# Editing a minibinder against a radical SAM protein

The target is a radical SAM protein from Bacillales, possibly a single domain of it: MEEHFSHNRRLGIPIPAFDRDWDEYSPKTQQMILFQWEKIRGRIPDRIAELEADINRKQAELSDEGNFERSCRLNSEISELASVINDLWLWYRTNQDITGKMHS

The starting design is a 72-residue minibinder: SEEEEIKKLIEEIKRALKRIEKAAKSKKDKELAEQARKAFEGYLKNGITELELLRKLFKQLQKFFERIEEEQ

Modelled complex:
């Protein structure tokens, strides 16, 4: 069980879901949360590869698409997938500290 | 260079979007034009500026504009 995390459907991974301020967790619980986050973080590159494969497939569909309405939908889907990938990289990097203490 | 081609194509897409937005009269065509602009802006914001993809988008916008001109 990934206590203190909640599955995010858009990102496709669990994201921190704390019920109190970080400092209110015991040191033991803090370490358990950080360990679990490192495990989740380690899945991010594979998740990105999945989304990149989805983009590649949609780009191929776009190449053969003659219907403008469908082409617009494919373009929007590619743009959204790219946005998800960018968000996953932000979560993957140390710039997003789940404790709220490392940086803004 | 490829960077110069990409920059030129981006400007051509911007111009094509403006033409389409001006020419679109029906609610459906206005919605499609807005969707196309949002997708393009999303490409730029998210770093999707590959030459082949931008060429496909430009070609689709040209076809869309031609369709609008034929219907109006």

Every structure and binding outcome here is computed rather than measured.

1. What's your call on the binder edits Glu50→Leu + Leu53→Arg: keep, cut, or indifferent? Cut; predicted binding worsens. In the starting design, loop residue Glu50 grazes the target's Gln59, while Leu53 on helix 3 grazes its Gln59 and Leu62. The variant cannot be placed reliably on the target, and those faint contacts don't explain the loss.

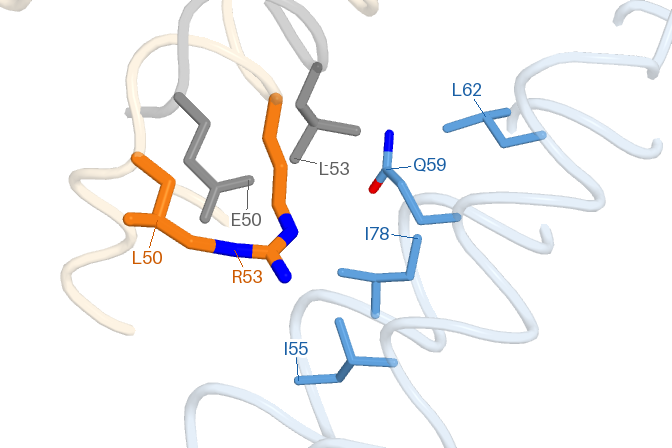
Glu50→Leu + Leu53→Arg, with old side chains in gray, new ones in orange, and target residues Ile55, Gln59, Leu62 and Ile78 in blue. Only one of the repeated predictions is pictured each time, with dashes for its possible hydrogen bonds; the text counts only contacts that most of the models share.

2. Is predicted binding lower or higher after Lys28→His + Ala39→Arg? Lower. On the binder's helix 2, Lys28 forms a salt bridge with target Glu69, and Ala39 rests against target Asn75. The variant's position is uncertain, but a mostly neutral histidine could forfeit the charge pairing, and arginine may not fit where a methyl group sits.

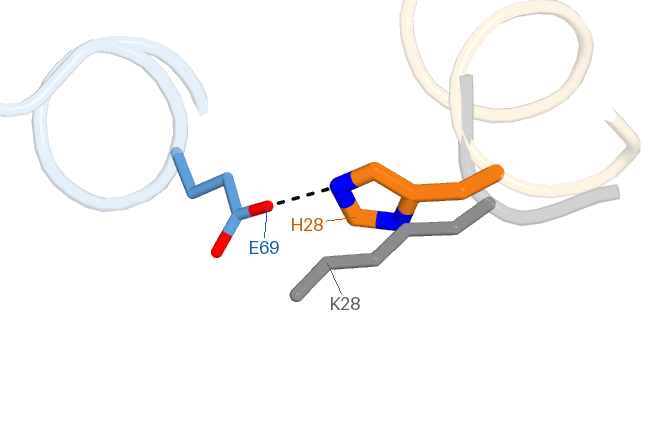
Lys28→His beside the target's Glu69.

3. Would Tyr43→Gln + Lys56→Asn be a step backward? Yes, modelled binding worsens. Tyr43 on helix 2 hydrogen-bonds to the target's Asn75 and lies against its Ile78 and Ser79, while Lys56 on helix 3 meets target Ser63. No dependable complex emerges after the edits, and either smaller side chain might leave target surface uncovered.

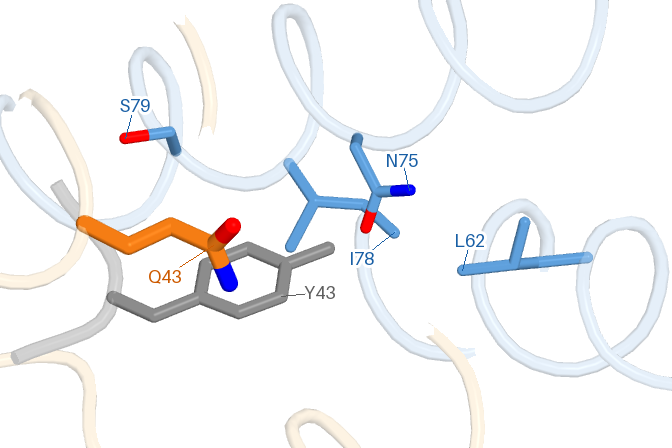
Tyr43→Gln with target residues Leu62, Asn75, Ile78 and Ser79.

4. Does Gln35→Met + Ile48→Phe improve binding, or is it a liability? It greatly improves predicted binding, and both edits carry forward. On helix 2, Gln35 only skims the target's Cys72 and Ser76, whereas methionine settles against Cys72 and Arg73. In the loop, Ile48 contacts target Ala82, and phenylalanine reaches Ile55 and Ile78 as well. Hydrogen bonds also appear from the binder's Ala39 backbone to target Ser79, and from its Tyr43 to the target's Asn75 backbone. Extra buried nonpolar surface is a likely reason, though the credit can't be divided.

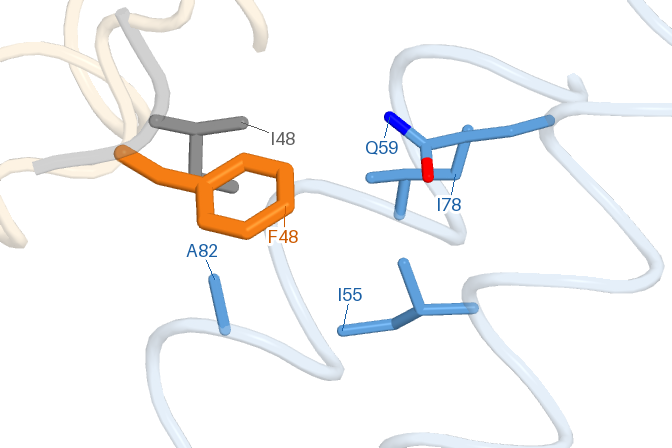
Ile48→Phe among the target's Ile55, Gln59, Ile78 and Ala82.

5. Keep, cut, or indifferent on Leu57→Asn + Lys59→Arg + Gln60→His, all on helix 3? Keep; computed binding improves, making this the best design so far. Leu57 hardly reaches target Asn75, but asparagine hydrogen-bonds to it. Position 60 trades its own bond to Asn75 and its contact with target Ser71 for packing against the target's Leu62 and Phe68. Position 59 has no lasting contact either way. The edits may cooperate, with asparagine taking over the polar partner while histidine covers nonpolar surface.

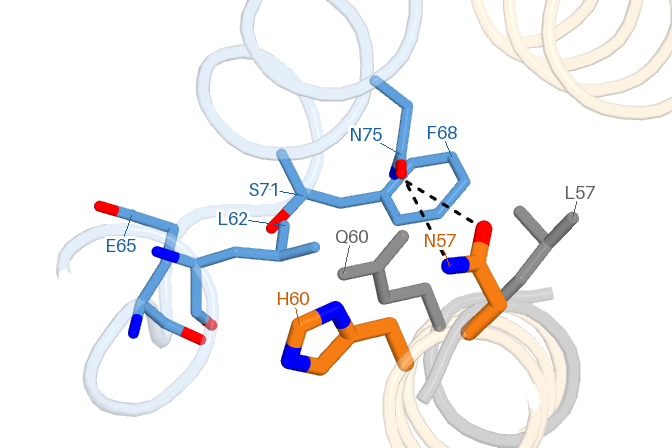
Gln60→His + Leu57→Asn with target residues Leu62, Glu65, Phe68, Ser71 and Asn75.

6. After Leu32→Arg + Ala39→Ser + Tyr43→Leu, is binding expected to be lower or higher? Much lower. Leu32 on helix 2 nestles against the target's Phe68, Glu69 and Cys72, while Ala39 and Tyr43 engage the target around Asn75 and Ser79. The variant has no trustworthy placement. Leucine cannot supply tyrosine's side-chain hydrogen bonds, but the other edits could also be responsible.

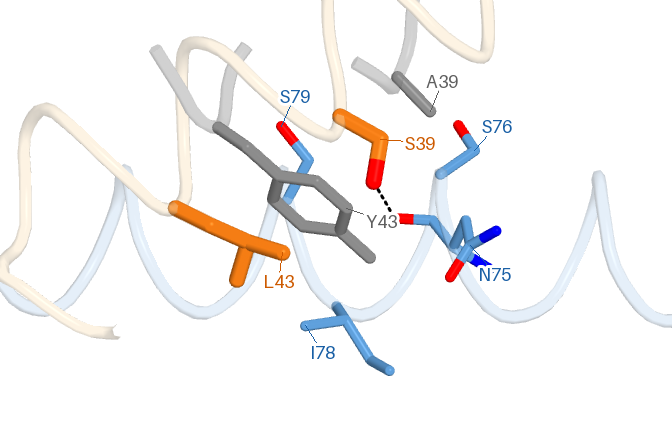
Tyr43→Leu + Ala39→Ser near the target's Asn75, Ser76, Ile78 and Ser79.

7. Would His60→Met + Phe64→Trp set this binder back? Yes, predicted binding worsens. Methionine keeps histidine's contact with target Phe68 but meets Ser71 in place of Leu62. Further along helix 3, tryptophan leans on the same Phe68 as phenylalanine does, so the larger ring finds no new partner. Leaving Leu62 may contribute to the loss.

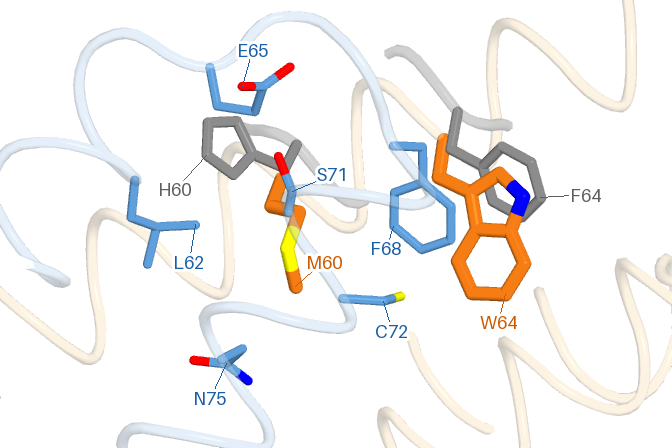
His60→Met + Phe64→Trp with target residues including Leu62, Phe68 and Ser71.

8. Is Lys28→Arg + Met35→Tyr + Phe48→Ala an improvement or a liability? A major predicted liability. The edits alter the salt bridge to target Glu69 and both side chains introduced in trial 4. Alanine is too short to span the target's Ile55, Ile78 and Ala82, and tyrosine may fit its Cys72 and Arg73 less readily than flexible methionine. Without a reliable complex, these remain guesses.

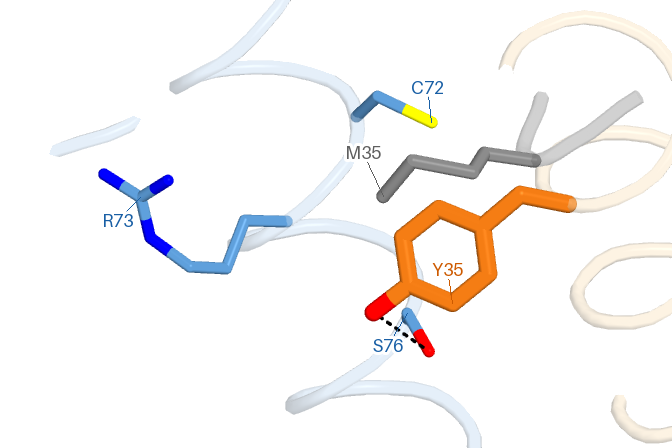
Met35→Tyr beside the target's Cys72, Arg73 and Ser76.

9. What's the call on Leu32→Met + Ala39→Gly: keep, cut, or indifferent? Cut; modelled binding falls sharply. Methionine retains the target's Phe68 and Glu69 but loses Cys72. Glycine gives up the packing against target Asn75 and only brushes Ser79, with the backbone hydrogen bond gone. Its flexibility may also destabilize helix 2.

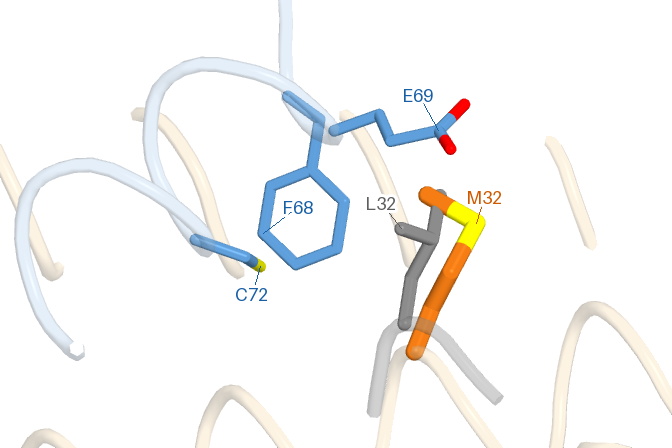
Leu32→Met with target residues Phe68, Glu69 and Cys72.

10. Does Phe48→Leu + Lys56→Val leave predicted binding lower or higher? Neither; it is essentially the same, and the edits aren't adopted. Leucine holds target Ala82 but loses Ile55 and Ile78. Valine drops lysine's hydrogen bond to target Ser63, still touches that residue, and adds Leu62. Elsewhere, binder Arg59 gains a bond to the Ser63 backbone, while binder Ala39 loses its bond to target Ser79. Gains and losses may cancel.

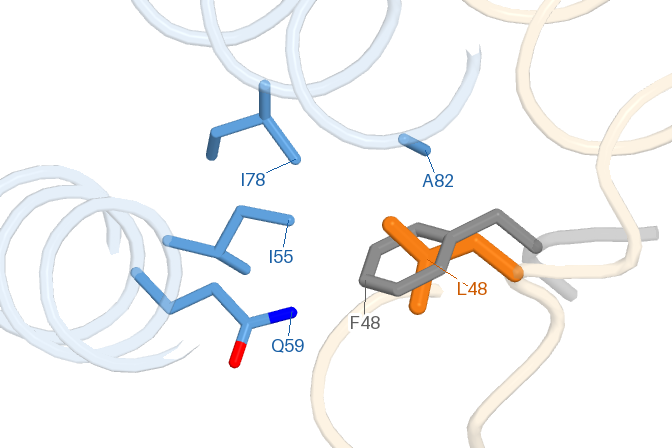
Phe48→Leu among the target's Ile55, Gln59, Ile78 and Ala82.

11. Would Ala36→Leu + Asn46→His, both on helix 2, be a step backward? Yes, a large one for computed binding. Leucine firms up alanine's faint contact with target Cys72. Histidine still meets the target's Ser83 and hydrogen-bonds to Asn86, but loses Ala82 and the bond from its own backbone to Asn86. Binder Leu61 also leaves target Phe68, suggesting that added bulk disturbs the wider fit.

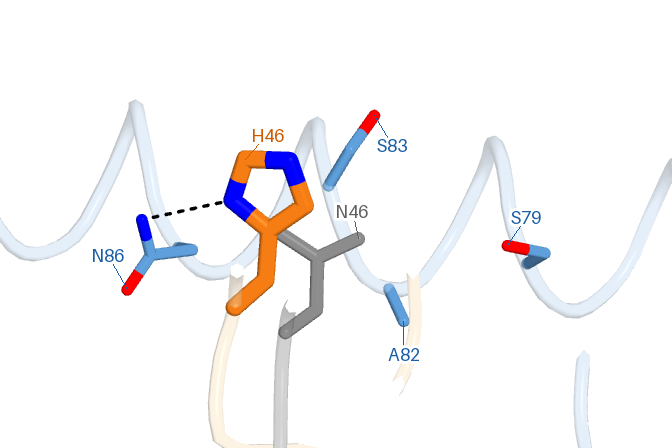
Asn46→His near the target's Ser79, Ala82, Ser83 and Asn86.

12. Does Tyr43→Phe + Leu53→Phe help binding or hurt it? It is predicted to hurt. Phe43 preserves the packing against the target's Asn75, Ile78 and Ser79, but has no hydroxyl to bond with Asn75. Phe53 gains firm contact with target Gln59 and Ile78, while binder Phe48 loses Ile78. At target Phe68, the binder's Arg67 arrives and its Leu61 departs. The missing hydroxyl and competition between rings are both plausible causes.

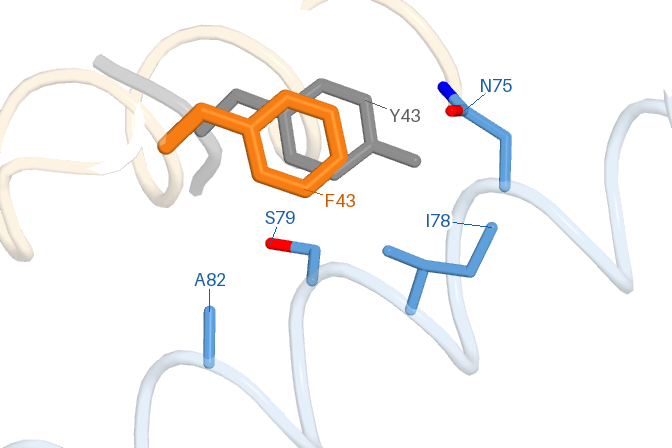
Tyr43→Phe with target residues Asn75, Ile78, Ser79 and Ala82.

13. Keep, cut, or indifferent on Lys28→Arg + Tyr43→Val? Cut; predicted binding is far worse. Arginine preserves the salt bridge to target Glu69, whereas valine loses the target's Asn75 and Ile78 and scarcely reaches Ser79. The binder's Leu32 also loses target Cys72, and its Ala39 no longer bonds to Ser79. New bonds to that serine from binder Gly42 and Asn46 don't appear to compensate. Removing tyrosine seems the likelier cause.

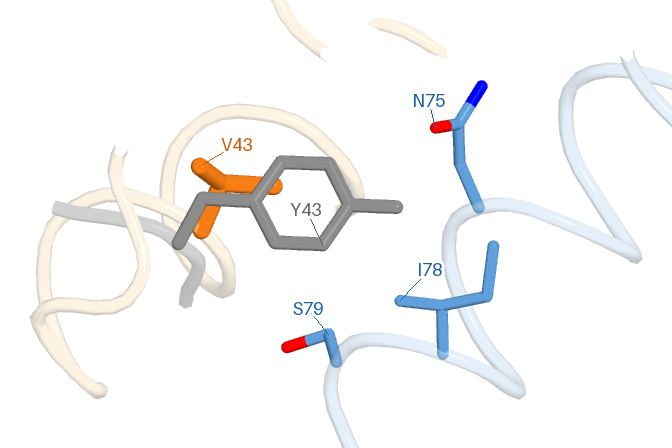
Tyr43→Val beside the target's Asn75, Ile78 and Ser79.

14. Is modelled binding lower or higher after Leu32→Tyr + Glu50→Thr + His60→Tyr? Far lower. Tyr32 keeps leucine's partners, and Thr50 loses a faint touch on target Gln59. Tyr60 stays against target Phe68 but exchanges Leu62 for Ser71 and Cys72. As in trial 12, the binder's Phe48 and Leu61 lose the target's Ile78 and Phe68, respectively, while binder Arg67 reaches Phe68. The larger rings may shift how the binder sits.

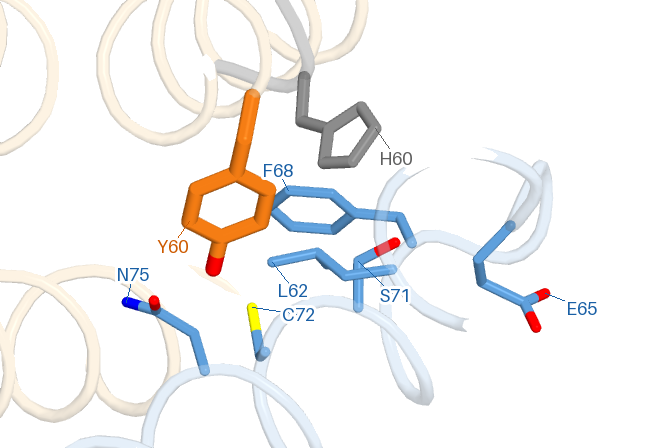
His60→Tyr with target residues including Leu62, Phe68, Ser71 and Cys72.

15. Would Ala36→Ile + Leu53→Ser be a setback? Yes, predicted binding worsens greatly. Ala36 lightly touches the target's Phe68 and Cys72, as Leu53 does its Gln59, Leu62 and Asn75. Such contacts explain little, and the variant cannot be positioned with confidence. Crowding at position 36 or weaker packing within the binder is possible.

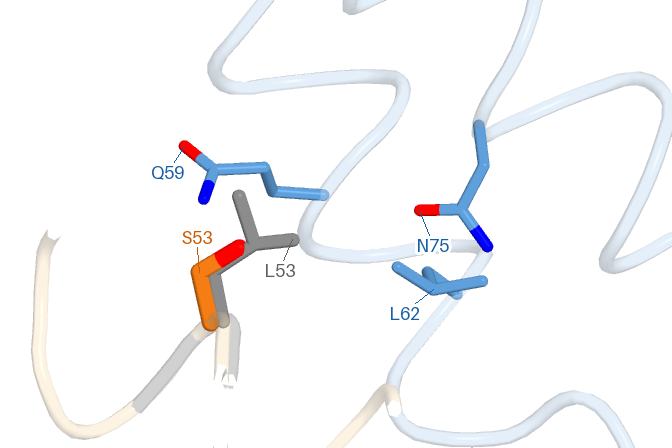
Leu53→Ser, laid onto the earlier design's pose, with target residues Gln59, Leu62 and Asn75.

16. Does Leu32→Gln + Asn57→Val improve binding, or is it a liability? It's a severe liability in the prediction. Glutamine keeps target Phe68 but loses Glu69 and Cys72, and valine cannot make asparagine's hydrogen bond to target Asn75. Both look like chemical mismatches, with a polar group at a largely nonpolar patch and a nonpolar group facing an amide.

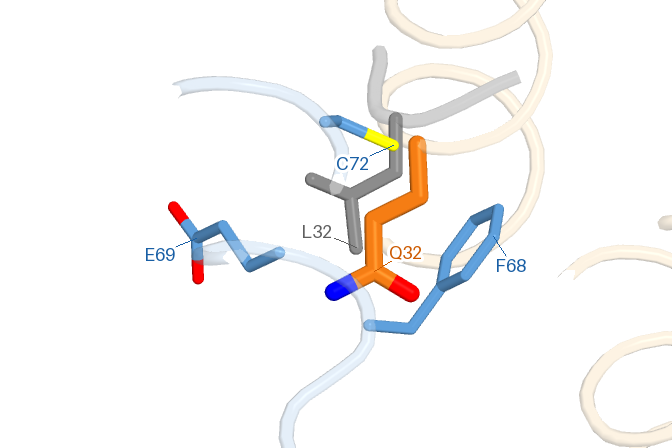
Leu32→Gln near the target's Phe68, Glu69 and Cys72.

17. What's your call on Ile20→Val + Lys56→Thr: keep, cut, or indifferent? Keep; predicted binding improves, and both edits join the best design so far. Position 20 on helix 1 has no persistent target contact before or after. Threonine gives up lysine's packing and hydrogen bond at target Ser63 and rests on Leu62. Binder Arg59 now bonds to the Ser63 backbone, and binder His60 reaches target Glu65. A shorter residue at 56 may make room for Arg59, as trial 10 also suggests, though Val20 could help through the fold.

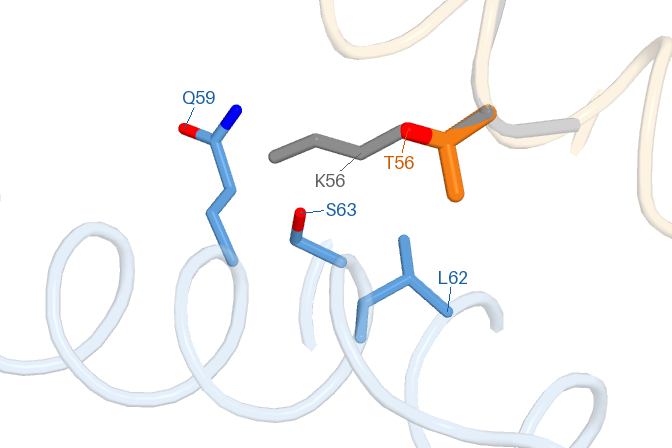
Lys56→Thr with target residues Gln59, Leu62 and Ser63.

18. Is computed binding lower or higher after Tyr43→Glu + Thr56→Arg? Much lower. The edits remove the ring engaging the target's Asn75, Ile78 and Ser79, along with the compact side chain against its Leu62. No reliable complex results, but placing charges beside those nonpolar isoleucine and leucine side chains could be costly.

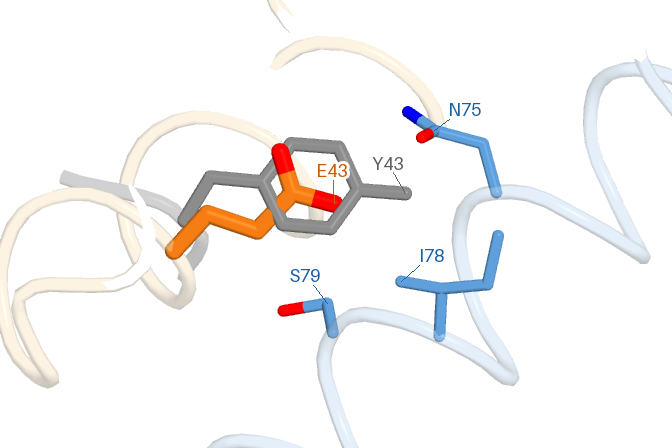
Tyr43→Glu beside the target's Asn75, Ile78 and Ser79.

19. Would Ala39→Arg + Arg59→His be a step backward? Yes, expected binding drops steeply. Ala39 sits close against the target's Asn75 and Ser79, and Arg59 reaches the backbone of target Ser63. The variant's placement is uncertain. Arginine at 39 also features in trial 2, which hints at crowding, although histidine may also be too short to reach Ser63.

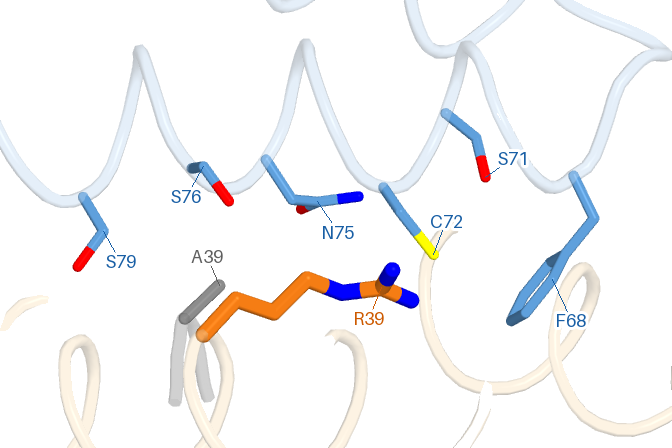
Ala39→Arg with target residues including Cys72, Asn75, Ser76 and Ser79.

The best design overall comes from trial 17 and is predicted to bind far better than the start, with a confidently modelled interface. It carries Ile20→Val + Gln35→Met + Ile48→Phe + Lys56→Thr + Leu57→Asn + Lys59→Arg + Gln60→His.

Its sequence is: SEEEEIKKLIEEIKRALKRVEKAAKSKKDKELAEMARKAFEGYLKNGFTELELLRTNFRHLQKFFERIEEEQ

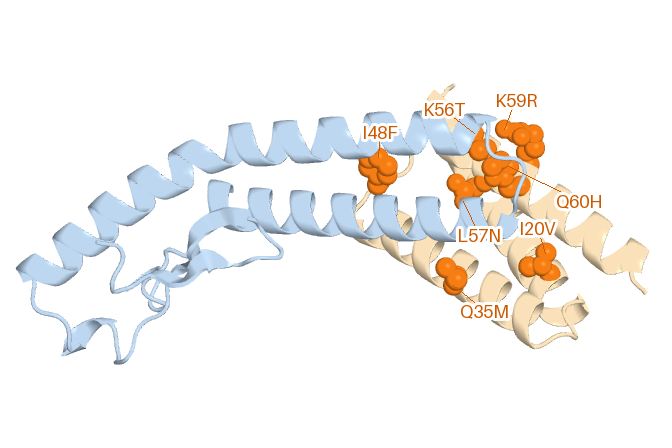
The final complex, with the target pale blue, the binder pale orange, and side chains that differ from the start as orange spheres.

What does this target want from a binder? Because edits always come in groups, preferences at single positions are inferences. The predictions favor nonpolar cover in two places: binder Phe48 over the target's Ile55, Ile78 and Ala82, and binder Leu32, Met35, Leu61 and Phe64 around its Phe68 and Cys72. Between these, they favor hydrogen bonds to target Asn75 from the binder's Tyr43 and Asn57, with small alanines at binder positions 36 and 39.

Around the edges, they favor a positive charge at binder position 28 for target Glu69, asparagine at 46 for target Asn86, compact threonine at 56 for target Leu62, and arginine at 59 for the target's Ser63 backbone. In the final model, binder His60 combines packing against the target's Leu62 and Phe68 with hydrogen bonds to its Ser71 and Glu65 backbone, and binder Glu50 bonds to target Gln59. The predictions disfavor every tested design that replaces the binder's Tyr43, Leu32, Leu53, Ala36 or Ala39, and they caution against extra bulk that gains a local contact while loosening others.